Researcher: The target is the LWR-salt protein from Haloferacales, or possibly one domain of it, and the binder is a nanobody. Both are numbered sequentially along the chain, not by an antibody scheme.

Target sequence: MGLTYVFRVRFYLETAAGVHTDPREFETVVRVTPPEPGESGWMLFRDALWRGEVNDDVYARQLAESWLDVSVVACEFAELRTDEDALDDLREVIAANLDEFNAESVREVLHKYFGSAIHIKSNE

Starting nanobody: EVQLVESGGGLVQAGGSLRLFCAASGFTLSNRLTAWLRQAPGKRREWVALILAGGLARYADSVKDRFTISRDNAKNTVSLQMNSLKPEDTAIYFCARATGGFLDLWGQGTQVTVSS

Here is the predicted structure of the unmutated complex.
């Protein structure tokens, strides 16, 4: 699947008392490939996003901690990276489940959760 | 028994290269953050490079573009390729594992000495 959620994550490492590291905070980009439609978690955008941003900082940090197995300071949504075919597949799945989103159109769903953060790769 | 063992240290001329290895036994490295840290005489232990469970790597600014961390899942090892070595890189190099963001397992260290 050509859909990828892109998050920017700041995390830190801890050591035993008396052992100090420098620096202790780090930044990384995490790319998440969503589950296939119908599988648990396929609607990550509904659960985690609102208008192109994380909808709850605590939940977002918990997600990042589950992906990276480190203590997370912040998790921010950067973009949904996709190609046209993968975006069309997402549109079809949203359309088939439109009542799950309390919305009248697929376009409304995409805007509601992703805002302007959908980026279609230019090298299709 | 659960352990990390470093190897590959030694004496090298400035501008030279070394490759360090960190071998894990009693657990699998592929699902863990692994880091290289170093400690020069009279200095605090500092991080050098890390590799996340998913394979993403991060480097200290002082070694960026000169050092490369990599993981060999088949051999259950992490390595540190060190190029363009400087006298300032002289230190004991430690391999460490993180669990939940805490560095909970360390190797004994391997000495790297870069002569001018």
């Amino acid at each position: 699947m050509g859909l990828t959620y892109v998050f920017r994550v700041r995390f830190y490492l801890e050591t035993a008392a008396g052992v100090h590291t420098d620096p202790r905070e780090f930044e990384t980009v995490v790319r998440v490939t969503p589950p296939e439609p119908g599988e648990s978690g396929w609607m990550l955008f509904r659960d985690a996003l609102w208008r192109g941003e994380v909808n709850d900082d605590v939940y977002a940090r918990q997600l990042a901690e589950s992906w990276l197995d480190v203590s997370v300071v912040a998790c921010e949504f950067a973009e949904l990276r996709t190609d046209e075919d993968a975006l069309d597949d997402l549109r079809e799945v949203i359309a088939a489940n439109l009542d799950e989103f309390n919305a009248e159109s697929v376009r409304e769903v995409l805007h509601k959760y992703f805002g302007s953060a959908i980026h279609i790769k230019s090298n299709e | 028994e659960v352990q990390l063992v470093e190897s590959g240290g030694g004496l090298v001329q400035a501008g030279g290269s070394l490759r360090l290895f960190c071998a894990a036994s009693g657990f699998t490295l592929s699902n863990r953050l692994t880091a290289w840290l170093r400690q020069a005489p009279g200095k605090r232990r500092e991080w050098v490079a890390l590799i996340l469970a998913g394979g993403l790597a991060r480097y200290a600014d002082s070694v960026k573009d000169r050092f490369t961390i990599s993981r060999d899942n088949a051999k259950n090892t992490v390595s540190l390729q060190m190029n363009s070595l400087k006298p300032e890189d002289t230190a004991i190099y430690f391999c460490a594992r993180a669990t939940g963001g805490f560095l909970d397992l360390w190797g004994q260290g391997t000495q790297v000495t870069v002569s001018s």

What does the site look like?

Modeller: It spans the target's strands and loops from Phe11 to Val29, plus a patch around Leu68, at the end of a helix, and Asp69. The binder's CDR3 hydrogen-bonds to target Glu14 and Asp69, its CDR2 covers Phe11, Phe26 and Thr28, and its framework meets Val19, Thr21 and Pro23. Every structure and outcome here is a computed prediction, not a laboratory measurement.

Researcher: Each step changes the parent sequence, meaning the best binder so far. Tighter or looser binding after Leu103Asp?

Modeller: Looser, by prediction. In CDR3, Leu103 rests against target Thr15 and pairs its backbone with Glu14. The variant has no reliable placement, but a short, charged side chain plausibly gives up nonpolar contact while bringing negative charge near an acidic residue.

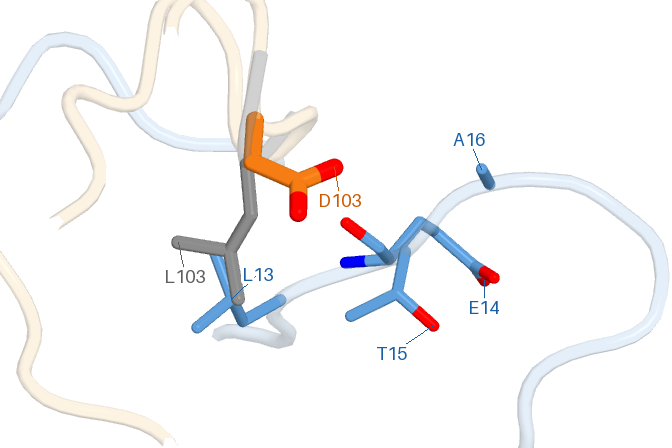
Leu103Asp beside target Leu13 to Ala16, with the old side chain gray, the new one orange and target residues blue. Here and below, any dashes link polar atoms that lie close in one sampled model; the text follows the consensus of the predictions, so the two can differ.

Researcher: How should Phe102Leu rank against the parent sequence?

Modeller: About level in predicted binding. This CDR3 ring touches target Glu14, Thr15 and Ala16, and leucine keeps all but Ala16. The ring seems dispensable, though with no gain the parent sequence stays.

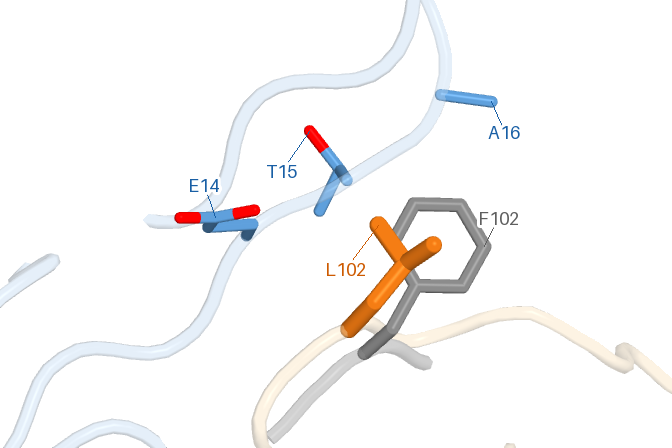
Phe102Leu with target Glu14, Thr15 and Ala16.

Researcher: Could Leu52Ile/Leu56Arg/Gly100Arg cost the binder some grip?

Modeller: Yes, the predicted grip loosens. In CDR2, Leu52 lies against target Phe11 and Thr28, and Leu56 grazes Thr28 and Val29. In CDR3, the Gly100 backbone bonds to target Asp69. The variant's position is uncertain, and no single replacement can be blamed.

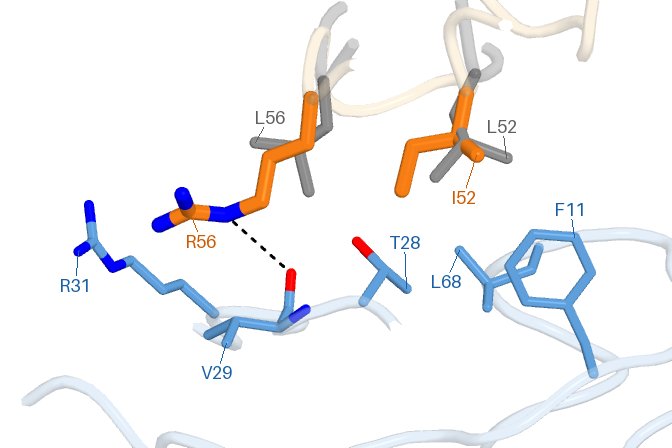
Leu52Ile and Leu56Arg with target Phe11, Thr28, Val29, Arg31 and Leu68.

Researcher: If we swap in Leu50Asn/Arg58Lys/Gly101Lys, does the binder hold on any differently?

Modeller: Yes, it is expected to lose hold, and no dependable arrangement emerges. In the parent sequence, Leu50 covers target Phe26, Arg58 bonds to the Glu27 backbone, and Gly101 pairs with the backbones of Glu14 and Asp69. Putting polar asparagine against an aromatic ring may hurt, but that effect isn't isolated.

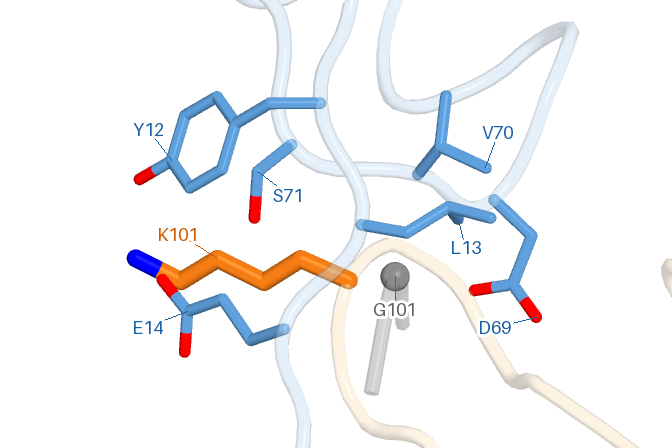
Gly101Lys laid onto the earlier pose, near target Tyr12 to Glu14 and Asp69 to Ser71.

Researcher: Tighter or looser with Leu52Arg alone?

Modeller: Looser in the prediction. The leucine's contacts with target Phe11 and Thr28 give way to an unresolved pose. A long, charged side chain probably fits poorly in this largely nonpolar spot.

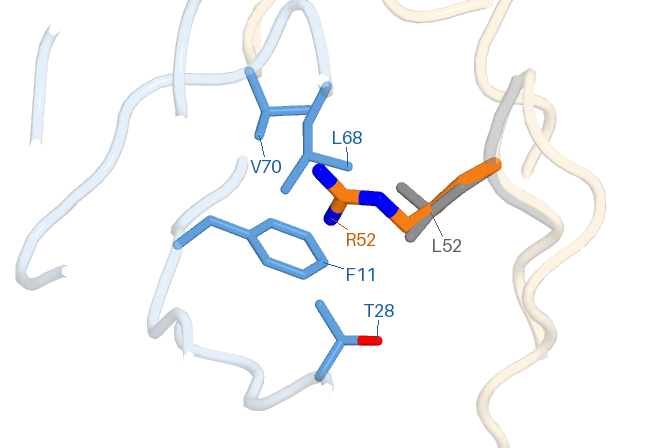
Leu52Arg laid onto the earlier pose, near target Phe11, Thr28, Leu68 and Val70.

Researcher: Where does Ala98Arg rank against the parent sequence?

Modeller: Below it in computed binding. Ala98, in CDR3, just brushes target Leu13. The arginine variant can't be placed with confidence, perhaps because so much bulk and charge beside that leucine disturbs the loop.

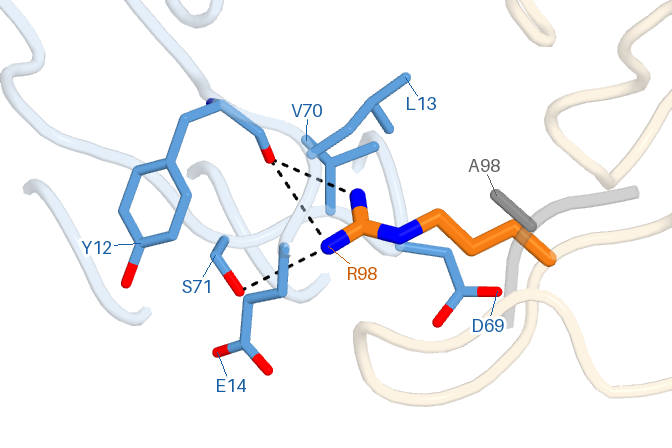
Ala98Arg with target Tyr12 to Glu14 and Asp69 to Ser71.

Researcher: Could Leu56Ser/Gly101Phe/Leu103Pro weaken the grip?

Modeller: Yes, the modelled grip loosens and the pose becomes doubtful. Binder Leu56 has only a light contact to lose, but Gly101 and Leu103 both pair with the backbone of target Glu14. Proline has no amide hydrogen to donate, making it a suspect, though the other replacements may contribute.

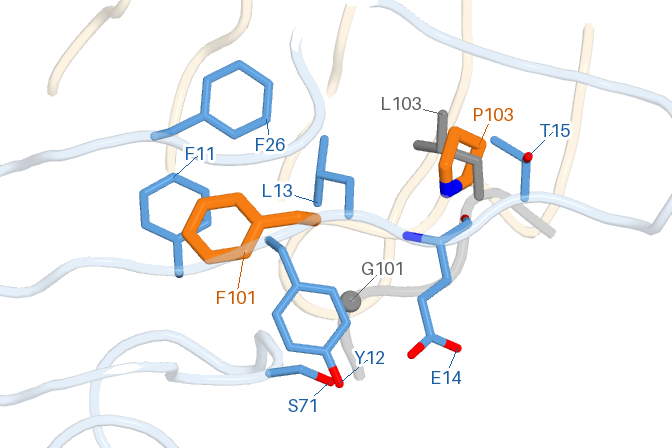
Gly101Phe and Leu103Pro laid onto the earlier pose, near target Phe11 to Thr15, Phe26 and Ser71.

Researcher: Does swapping in Thr99Gly/Gly101Phe/Leu103Asp change the hold?

Modeller: Yes, it is predicted to lose hold, again without a settled placement. All these replacements fall in CDR3, where Thr99 skims target Asp69 next to the backbone pairing with Glu14. Leu103Asp is unfavorable by itself, so this says little about its companions.

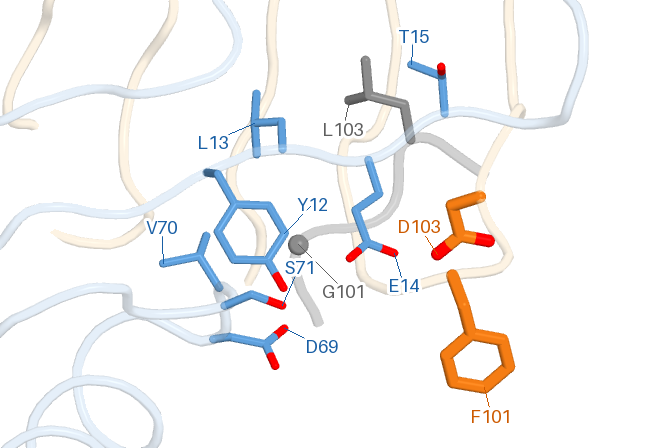
Gly101Phe and Leu103Asp laid onto the earlier pose, near target Tyr12 to Thr15 and Asp69 to Ser71.

Researcher: Tighter or looser after Leu103Glu?

Modeller: Looser, as computed. The leucine's contacts with target Glu14 and Thr15 have no trustworthy counterpart in the variant. Glutamate reaches farther than aspartate yet also fails to help, which suggests that negative charge is the trouble.

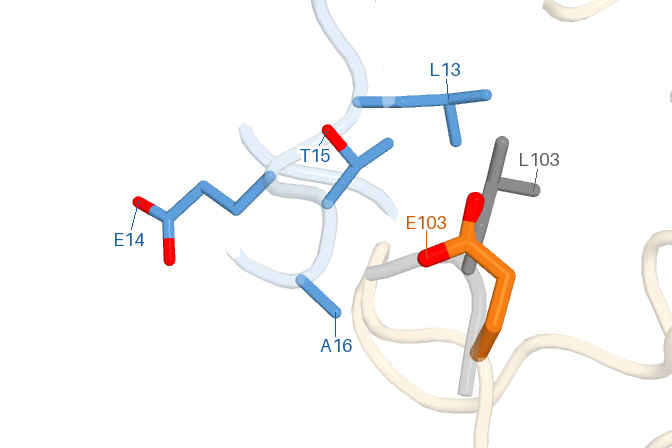
Leu103Glu with target Leu13 to Ala16.

Researcher: How should Leu103Tyr rank?

Modeller: Far above the parent sequence in predicted binding, and it takes over that role. Tyrosine keeps the backbone pairing with target Glu14 and the Thr15 contact, while also reaching Leu13 and Thr21. The framework gains backbone hydrogen bonds too, from binder Arg45 to target His20 and Asp22, and from binder Trp47 to Asp22.

Binder Leu52 eases off target Phe11, and Trp106 off Val19. I infer that the broad ring bridges the target's loop and neighboring strand, seating the framework along that strand's edge.

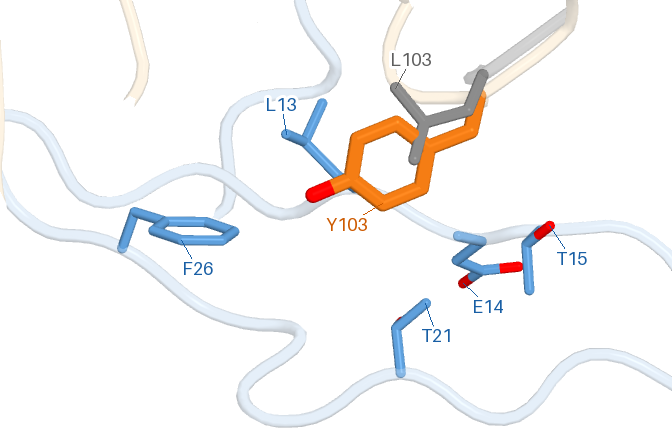
Leu103Tyr with target Leu13, Glu14, Thr15, Thr21 and Phe26.

Researcher: Could Leu56Gly/Gly101Phe/Tyr103Asp cost this new parent sequence some grip?

Modeller: Yes, the predicted grip loosens greatly, leaving no credible pose. Binder Leu56 now rests on target Thr28 and Gly101 still pairs with Glu14. Trading the bridging tyrosine for an acid is a likely cause, although the replacements aren't separated here.

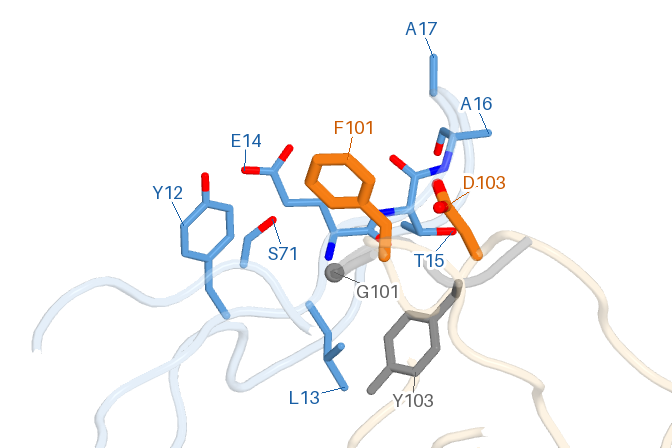
Tyr103Asp and Gly101Phe laid onto the earlier pose, near target Tyr12 to Ala17 and Ser71.

Researcher: If we swap in Arg58Tyr, is the hold any different?

Modeller: Yes, the computed hold weakens. This CDR2 arginine bonds to the backbone of target Glu27 and leans on Thr28. Tyrosine keeps such a bond and lies against Phe26 and Glu27, but leaves Thr28, while binder Phe102 loses target Ala16. The rigid ring may fit less well, though the contacts don't clearly explain the drop.

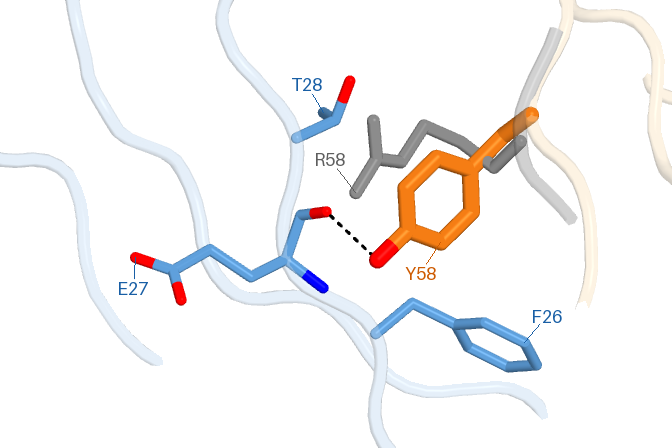
Arg58Tyr with target Phe26, Glu27 and Thr28.

Researcher: Tighter or looser with Leu52Tyr?

Modeller: Much looser, the prediction says. In this parent sequence, Leu52 only grazes target Phe11 and Leu68. Tyrosine presses against both and against Thr28, to which it also hydrogen-bonds. However, binder Leu50 loses target Phe11, and binder Arg58 loses its bond to Glu27. The ring may crowd its neighbors, so more contact at one position need not improve the whole interface.

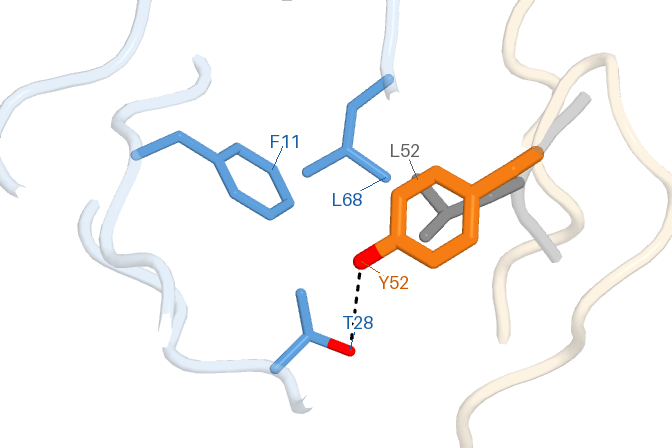
Leu52Tyr with target Phe11, Thr28 and Leu68.

Researcher: Where does Arg58Met rank?

Modeller: Above the parent sequence in modelled binding, so it is carried forward. Methionine gives up the hydrogen bond to target Glu27, keeps Thr28, and adds Phe11 and Phe26, while binder Leu50 comes off Phe11. A flexible, nonpolar chain seems to settle against those rings in a way that neither arginine nor tyrosine does.

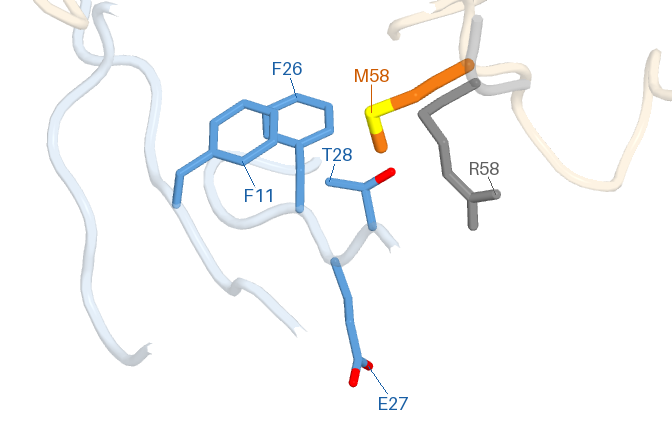
Arg58Met with target Phe11, Phe26, Glu27 and Thr28.

Researcher: Could Thr34Ile/Gly101Asn/Phe102Ile cost any grip?

Modeller: No, the predicted grip tightens, and all three enter the parent sequence. Asn101 keeps glycine's backbone pairing with target Glu14, adds hydrogen bonds to the backbones of Tyr12 and Ser71, and nestles against Ser71. Binder Gly100 loses its own bond to Ser71.

Ile102 merely brushes target Glu14, where phenylalanine covered Glu14 to Ala16. Binder position 34, in CDR1, makes no lasting target contact either way. The asparagine's bonds are an appealing explanation, but this step can't assign credit.

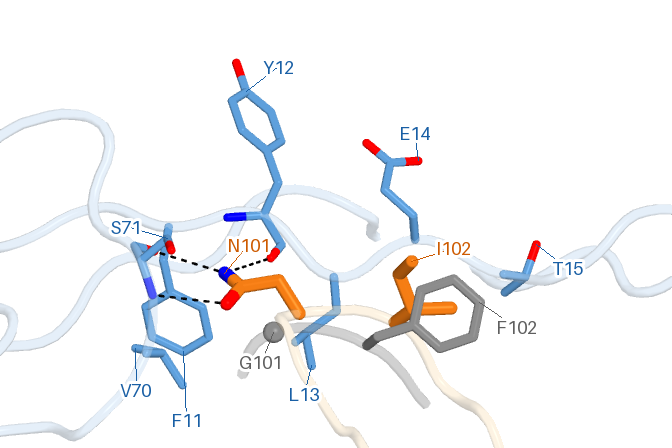
Gly101Asn and Phe102Ile with target Phe11 to Thr15, Val70 and Ser71.

Researcher: If we swap in Tyr103Leu now, does the hold change?

Modeller: Yes, it is expected to lose a great deal of hold. Leucine keeps target Glu14 and Thr15 and adds a backbone bond with Ala16, but lets go of Leu13 and Thr21. Binder Arg44 loses target His20, and Arg45 loses both its His20 bond and its Thr21 contact. New contacts from binder Leu52 to Phe11 and Trp106 to Thr15 don't compensate. This supports the idea that the ring helps seat the framework.

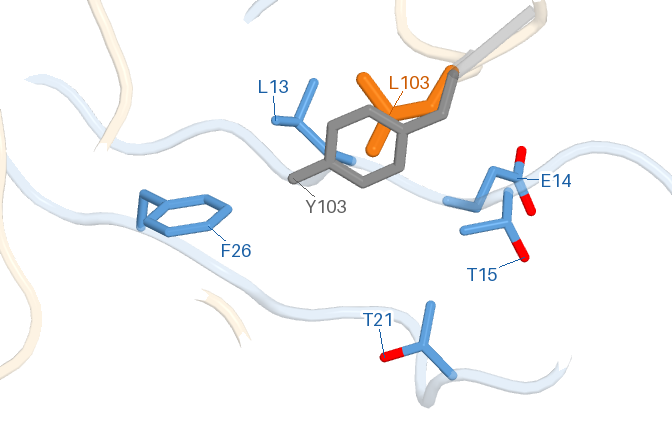
Tyr103Leu with target Leu13, Glu14, Thr15, Thr21 and Phe26.

Researcher: Tighter or looser after Asn101Phe?

Modeller: Looser, by prediction. Phenylalanine keeps the backbone pairing with target Glu14 and lies against Tyr12, Ser71 and Val73, but can't make asparagine's side-chain hydrogen bonds. Binder Leu33, Leu50 and Ala98 gain contacts with target Val70, Phe11 and Leu13, respectively, while Trp106 loses Val19. The ring can evidently be accommodated, but bonding to the exposed backbone seems worth more.

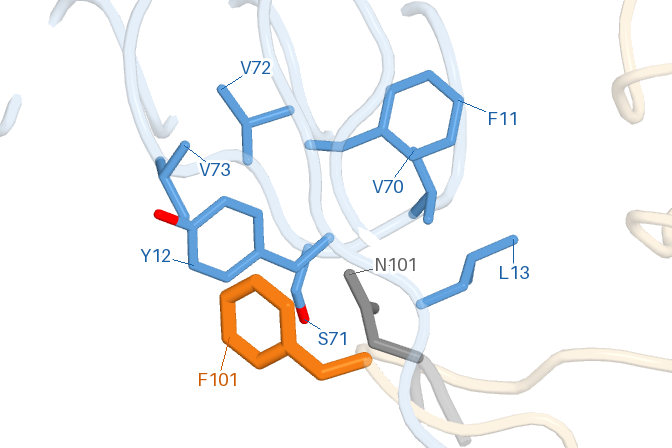
Asn101Phe with target Phe11 to Leu13 and Val70 to Val73.

Researcher: Which design comes out best overall?

Modeller: The one carrying Thr34Ile/Arg58Met/Gly101Asn/Phe102Ile/Leu103Tyr. Its predicted binding is far better than the starting nanobody's, and its interface is modelled with confidence.

Final sequence: EVQLVESGGGLVQAGGSLRLFCAASGFTLSNRLIAWLRQAPGKRREWVALILAGGLAMYADSVKDRFTISRDNAKNTVSLQMNSLKPEDTAIYFCARATGNIYDLWGQGTQVTVSS

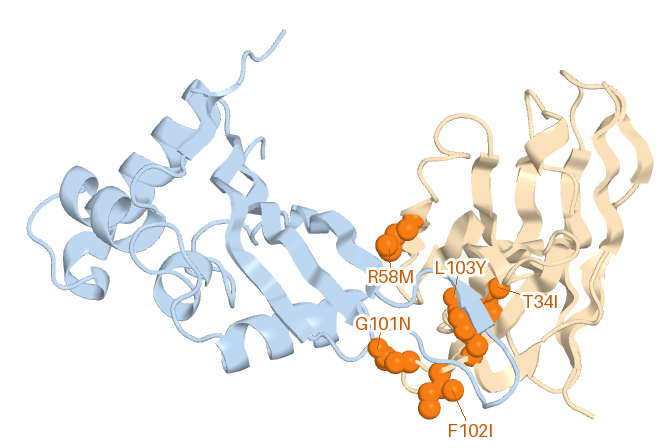
The whole final complex, with the target pale blue, the binder pale orange and side chains that differ from the start as orange spheres.

Researcher: So what does this target want from a binder?

Modeller: The predictions favor backbone pairing supported by well-fitted side chains. Above all, they favor tyrosine at binder position 103, spanning target Leu13, Thr15 and Thr21, with framework Arg45 and Trp47 bonding along the His20 to Asp22 strand. At binder position 101, they prefer a small polar amide that bonds to the backbones of target Tyr12 and Ser71 over an aromatic ring. Both positions also pair with the backbone of target Glu14.

In CDR2, they favor flexible, nonpolar methionine at 58 against target Phe11, Phe26 and Thr28, alongside the leucines retained at 50, 52 and 56. Binder position 102 appears not to need its ring. They disfavor acids or a return to leucine at 103, arginine at 52 or 98, and tyrosine at 52 or 58.